# A nanobody against the cryptic polo box of PLK4

A tyrosine on a lysine-rich helix sat at the centre of this site, with a short loop beside it. The target was the cryptic POLO box 1 (CPB1) domain of the kinase PLK4 from Nematostella vectensis, and the binder was a nanobody.

Target sequence: SLGELTEPLNAERLRPIRQKTRNAVVSITDEAEVCLEFLQQKGGQSIVTEVIRIASNGMKISVYQPSEAEKVLGSEPPLPPSAGNGSYLFPSLPSKYWKKYKYAAKFVQLVRKL

Starting nanobody: EVQLVESGGGLVQAGGSLRLFCAASGFTFGDPLDAWLRQAPGKRREWVATISRRGDTDYADSVKDRFTISRDNAKNTVSLQMNSLKPEDTAIYFCARGEDFGGDVAEFAFDYWGQGTQVTVSS

This is the structural model for those sequences.
């Protein structure tokens, strides 16, 4: 289960914000989606290896690797490629993503206090 | 509820060593991550070291090979051994505990904080 998290996160009406952390970029987009971009350093560049994009109501979760054209860290989260990616509803999120979803939820809680 | 109390801070000469202790009390659910962070005057708080439930450790590049984080489960303490101290290490050091989210470390993710202990490294 998602442990103590029994309701989906809610980022509706939050203002956009983008924050680099140790190994990721955590953001709320102009559309109030919550994005986690996980990073690796390669050849002096930050490369986005995985994106978790969560709808503003917390219900739809998209997990993908950026295309080669979009993997170098930029000013916005990479868009999903056209095929081959996970898309899940909150009640059915695979357990391997639960900690990351909770991380996003905690970020949303912080932003709401600001 | 978890309470964290730091001790062991003080004044030390450059090149010297100091050991900080963090006494934890209370109950923690889940998969805890214990950490030391520090805040130098006029700077943002920065992550220093983490230790997972299983004992996996990670360190900021600036302290790697000089600092060692460890945990004593019997005494419910986390410690930070700081060797080869530099004036740049001068800061208030905080211990913190949160859930291990896997793959990232950020200040917003820590739920419990000590009040901090001052470390001053003189040249």
């Amino acid at each position: 289960s998602l442990g103590e998290l029994t309701e989906p996160l809610n980022a509706e009406r939050l203002r956009p914000i983008r924050q680099k952390t140790r190994n990721a970029v955590v953001s709320i987009t102009d559309e109030a989606e919550v994005c986690l971009e996980f990073l690796q350093q390669k050849g002096g560049q930050s490369i986005v290896t995985e994106v978790i994009r969560i709808a503003s109501n917390g219900m739809k979760i998209s997990v993908y690797q950026p295309s080669e054209a979009e993997k170098v860290l930029g000013s916005e989260p990479p868009l999903p490629p056209s095929a081959g990616n996970g898309s899940y509803l909150f009640p059915s999120l695979p357990s391997k993503y639960w900690k990351k979803y909770k991380y996003a939820a905690k970020f949303v809680q912080l932003v709401r206090k600001l | 509820e978890v309470q964290l109390v730091e001790s062991g801070g003080g004044l030390v000469q450059a090149g010297g060593s100091l050991r900080l202790f963090c006494a934890a009390s209370g109950f923690t659910f889940g998969d805890p991550l214990d950490a030391w962070l520090r805040q130098a005057p006029g700077k943002r708080r920065e992550w220093v070291a983490t230790i997972s439930r299983r004992g996996d450790t990670d360190y900021a590049d600036s302290v790697k090979d000089r600092f060692t984080i460890s945990r004593d489960n019997a005494k419910n303490t986390v410690s930070l051994q700081m060797n080869s101290l530099k004036p740049e290490d001068t800061a208030i050091y905080f211990c913190a505990r949160g859930e291990d989210f896997g793959g990232d470390v950020a200040e917003f993710a820590f739920d419990y904080w000590g009040q901090g202990t001052q470390v001053t490294v003189s040249s």

All structures and outcomes here were model predictions, and none was tested experimentally. Numbering runs sequentially along each chain rather than following an antibody scheme.

That tyrosine, target Y103, was surrounded by F101, D104, F108 and A109 of the binder's CDR3. Binder D31, E99 and D111 formed salt bridges with K99, K102 and K106 on the helix, respectively. In the target loop, R22 met binder W47, D58, Y59 and V105. Each candidate was built on and compared with the template, meaning the best design so far.

## CDR3 along the target helix

The first candidate was E99Q/G103S, and the predicted verdict was a greatly impaired binder. Binder E99 had paired with target K102, despite lying near the like-charged E4, while G103 had made a backbone hydrogen bond to target N23. Afterwards, no reliable binding pose emerged. Losing the charge or glycine's flexibility could have been responsible.

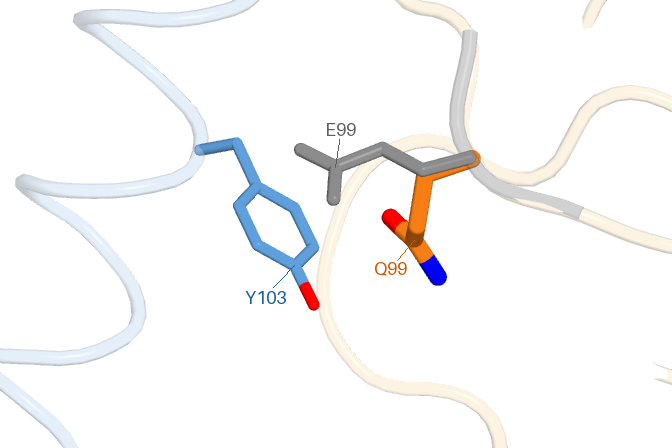
E99Q near target Y103, with the old binder overlaid on the new pose, the old side chain gray, the new one orange and the target blue. Dashes in these pictures mark polar contacts in a single prediction; only those that persist from model to model count as bonds in the text.

The computed effect of F101Q/A106M on binding was strongly detrimental. Binder F101 had rested against target K99, K102, Y103 and K106, and A106 against T21. The candidate could not be placed with confidence, and the polar glutamine and bulkier methionine were both possible causes.

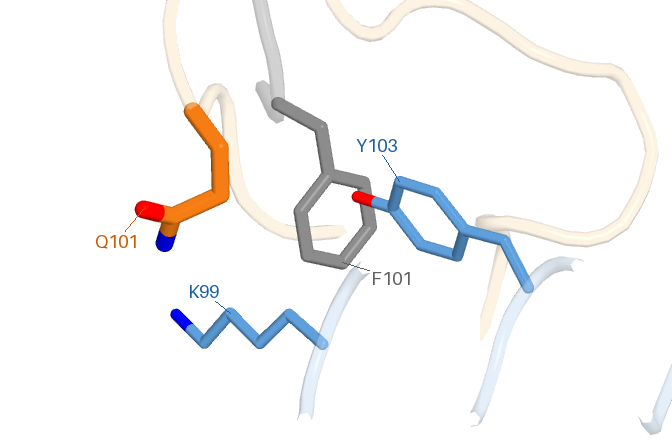
F101Q with target K99 and Y103, the old binder overlaid on the new pose.

D100S/F101L/A109L came out as highly unfavorable for predicted binding. Binder D100 had only grazed target K99, whereas F101 and A109 both touched Y103. No dependable pose remained. Reshaping two neighbors of that tyrosine may have spoiled the fit, though no substitution was isolated.

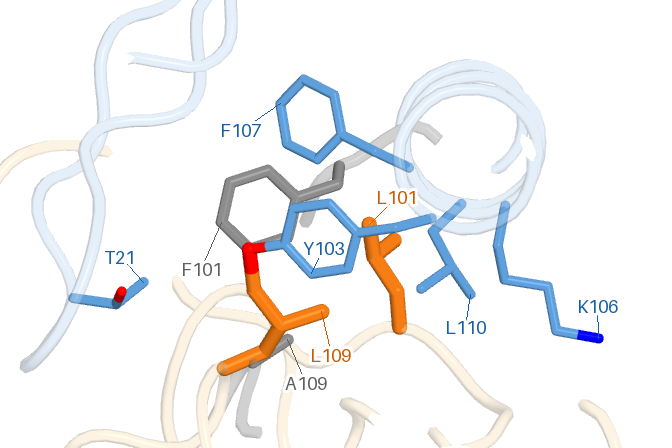
F101L and A109L with target T21, Y103, K106, F107 and L110, the old binder overlaid on the new pose.

## CDR2 and the edge of the interface

For S52N/E107D, the modelled verdict was a roughly equivalent binder, so the starting design remained the template. Neither position held a steady target contact before or after. Elsewhere, the backbone hydrogen bond to target N23 moved from binder G103 to G102, D104 lost its bond to the N23 backbone, and F108 gained contact with target T21.

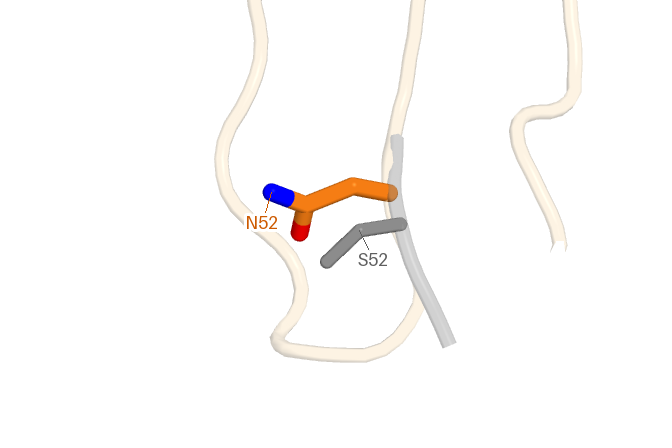
S52N, with no target residue close enough to draw.

The effect of S52N/R53K/R54D on predicted binding was strongly favorable, and this candidate became the template. None of these CDR2 residues steadily touched the target in either design, so contacts did not explain the gain. Replacing arginine with aspartate lowered the binder's positive charge, which might suit a basic site, but that was only a guess.

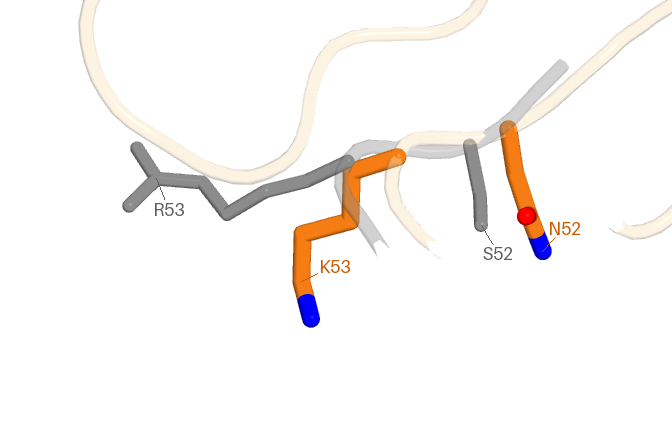
S52N and R53K, with no target residue close enough to draw.

## The CDR3 tip and CDR1

G103L/E107D was computed to be very unfavorable for binding. Binder G103 had hydrogen-bonded through its backbone to target N23, whereas leucine lay against K100 and Y103. Binder D104 gained contacts along target T21, R22 and N23 but lost its hydrogen bond and packing with Y103, and binder Y59 lost its backbone bond to R22. Since E107D again made no steady contact and had been part of a neutral pair, leucine was the likelier cause.

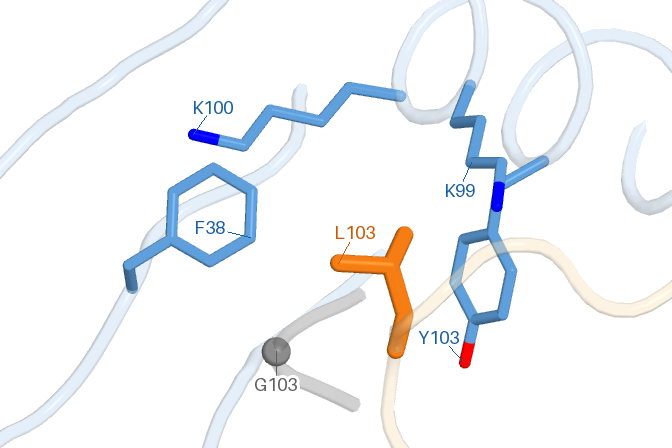
G103L with target F38, K99, K100 and Y103.

The predicted verdict on P32Y was a severely impaired binder. This CDR1 proline had no steady target contact, yet the tyrosine variant lacked a credible pose. Proline restricts the backbone, so it may have positioned neighboring D31 for target K99, or the larger ring may simply not have fitted.

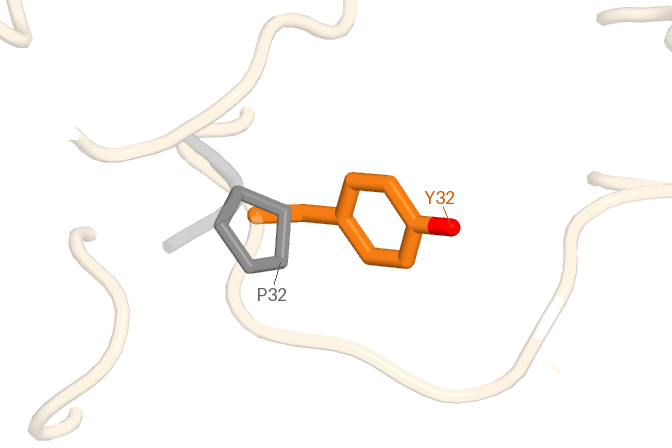
P32Y, the old binder overlaid on the new pose, with no target residue close enough to draw.

## The aromatic contacts on the helix

The modelled effect of F101Y/F108Y on binding was sharply detrimental. Binder F101 had lain among the helix lysines and Y103, while F108 occupied a largely hydrophobic patch of target V26, Y103, K106, F107 and L110. With both hydroxyls added, the pose became uncertain. Burying a hydroxyl in that patch could be costly, although this pair alone could not establish it.

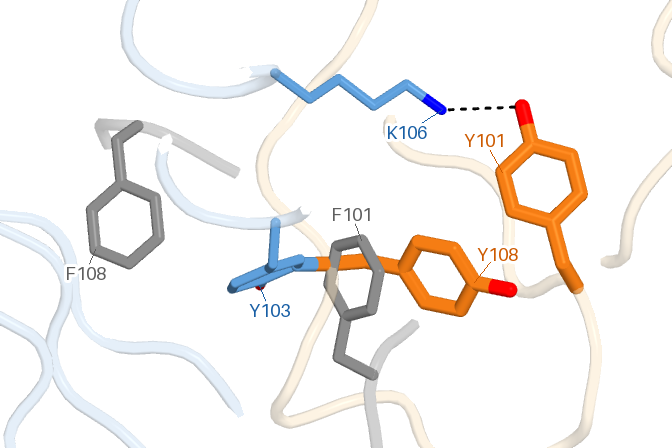
F108Y and F101Y with target Y103 and K106, the old binder overlaid on the new pose.

## Around target T21 and R22

V105N was strongly unfavorable for expected binding. In the template, binder V105 leaned on target R22, and their backbones shared a hydrogen bond. Asparagine gave no trustworthy pose. It could in principle make the same backbone bond, which suggested that valine's nonpolar, branched side chain mattered for packing or loop shape.

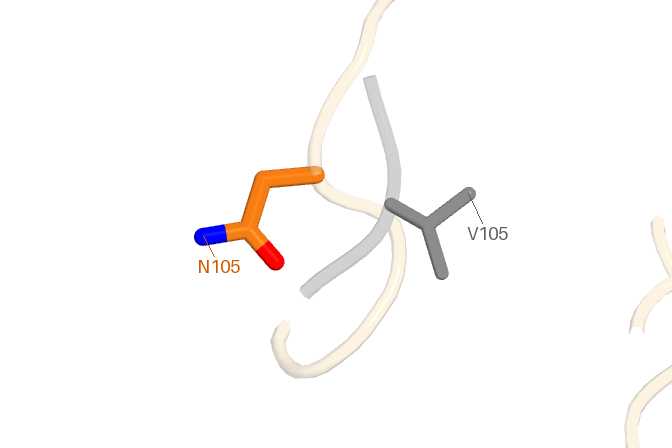
V105N, the old binder overlaid on the new pose, with no target residue close enough to draw.

For D58E/A106H, the computed verdict was a much poorer binder. Binder D58 had formed a salt bridge with target R22, and A106 had touched T21, but the new complex could not be modelled confidently. Glutamate kept the charge with a longer reach, while histidine added bulk, and either might have disturbed the fit against the loop.

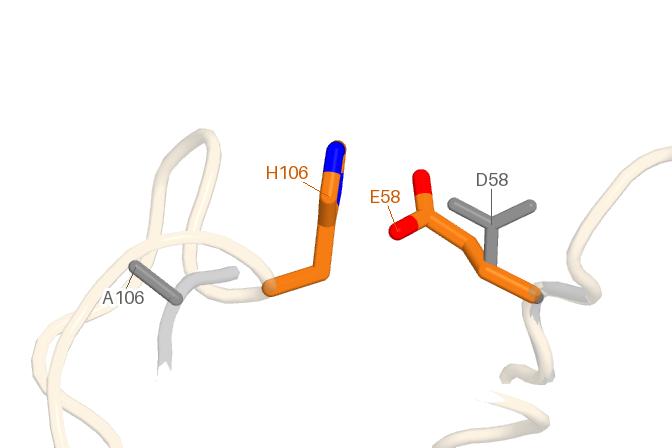
A106H and D58E, the old binder overlaid on the new pose, with no target residue close enough to draw.

## Around target Y103

The effect of A106G/A109L on predicted binding was heavily detrimental. The binder's alanines had touched target T21 and Y103, respectively, and no convincing pose survived their replacement. Glycine removed a methyl group and probably loosened the loop, while leucine may have crowded the tyrosine.

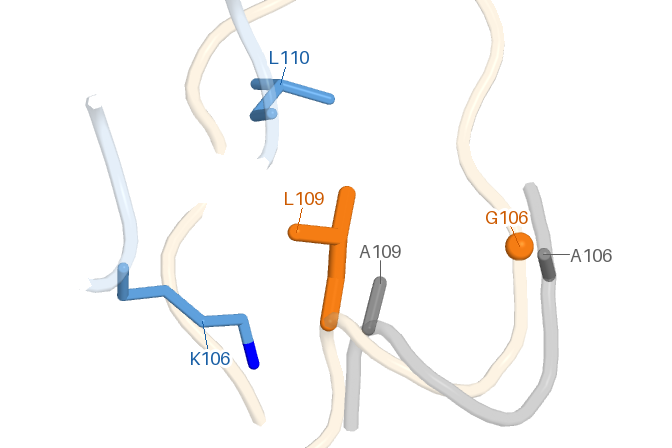
A109L and A106G with target K106 and L110, the old binder overlaid on the new pose.

D54R/F101Y was slightly favorable for modelled binding and became the template. Binder Y101 kept the phenylalanine's contacts with target K99, K102, Y103 and K106, and position 54 still made no steady contact. Tolerance of this tyrosine pointed toward F108Y as the problem in the earlier aromatic pair. The return of R54 also weakened the charge explanation for the CDR2 gain.

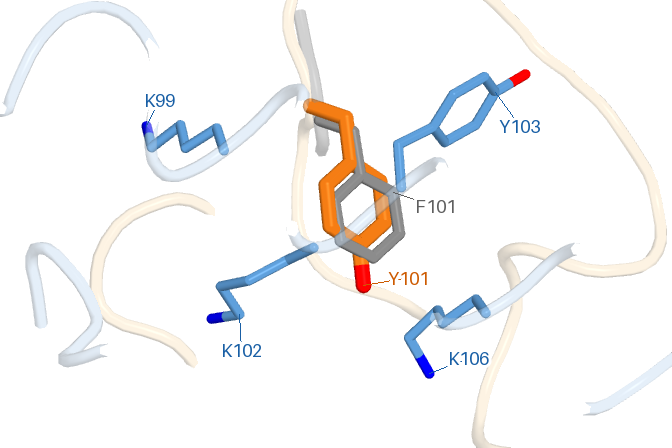
F101Y with target K99, K102, Y103 and K106.

The predicted verdict on A109F was a greatly impaired binder. Alanine had sat against target Y103, and phenylalanine left the binder without a reliable placement. This single substitution suggested that there was little room at position 109, consistent with both candidates carrying A109L.

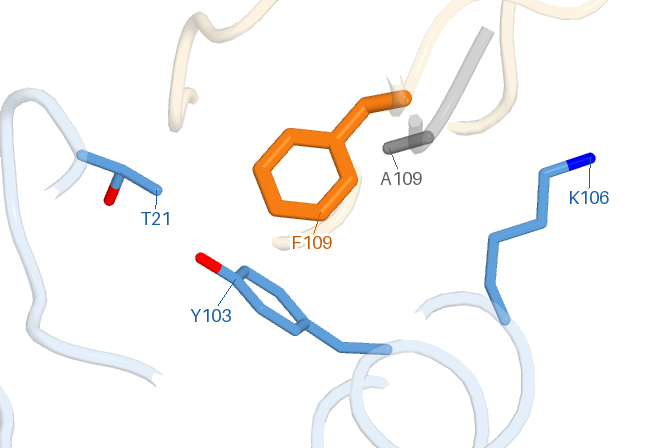
A109F with target T21, Y103 and K106, the old binder overlaid on the new pose.

The computed effect of Y101A on binding was slightly favorable, and it was carried forward. Alanine still touched target K99 and Y103 but gave up K102 and K106, while binder D104 gained a hydrogen bond to the backbone of target A24. The ring thus appeared dispensable, so the earlier F101Q and F101L candidates may have suffered from their accompanying substitutions.

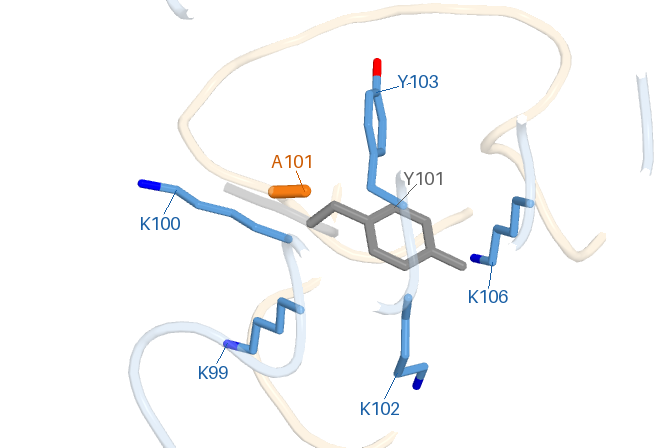
Y101A with target K99, K100, K102, Y103 and K106.

## The whole interface

The best design overall carried S52N/R53K/F101A relative to the start: EVQLVESGGGLVQAGGSLRLFCAASGFTFGDPLDAWLRQAPGKRREWVATINKRGDTDYADSVKDRFTISRDNAKNTVSLQMNSLKPEDTAIYFCARGEDAGGDVAEFAFDYWGQGTQVTVSS

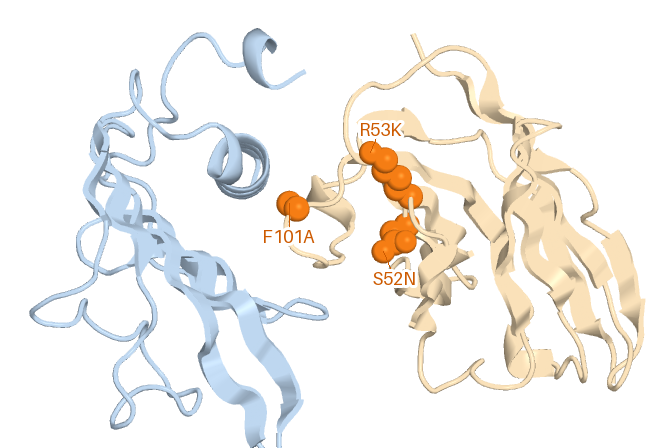
The final complex, with the target pale blue, the binder pale orange and side chains that differ from the start as orange spheres.

Its predicted binding was far better than the starting design's, with moderate confidence in the interface. The large step came from CDR2 substitutions outside the steady contacts, and it remained unexplained.

The predictions favored a binder that held both the target's helix and its loop. On the helix, that meant acidic binder residues at 31, 99 and 111 facing the lysines, hydrophobic F108 in the patch beside target Y103, and a small alanine at 109. Alanine was enough at 101. On the loop, it meant binder W47, D58, Y59 and nonpolar V105 around target R22, small residues at binder 103 and 106, and D104 hydrogen-bonding to both the loop and target Y103. Several of these preferences rested on contacts or combined substitutions alone.

The predictions also favored keeping N52 and K53 together. They argued most clearly against bulk at 109, asparagine at 105 and tyrosine in place of P32, and more tentatively against a hydroxyl at 108 or a side chain in place of binder G103.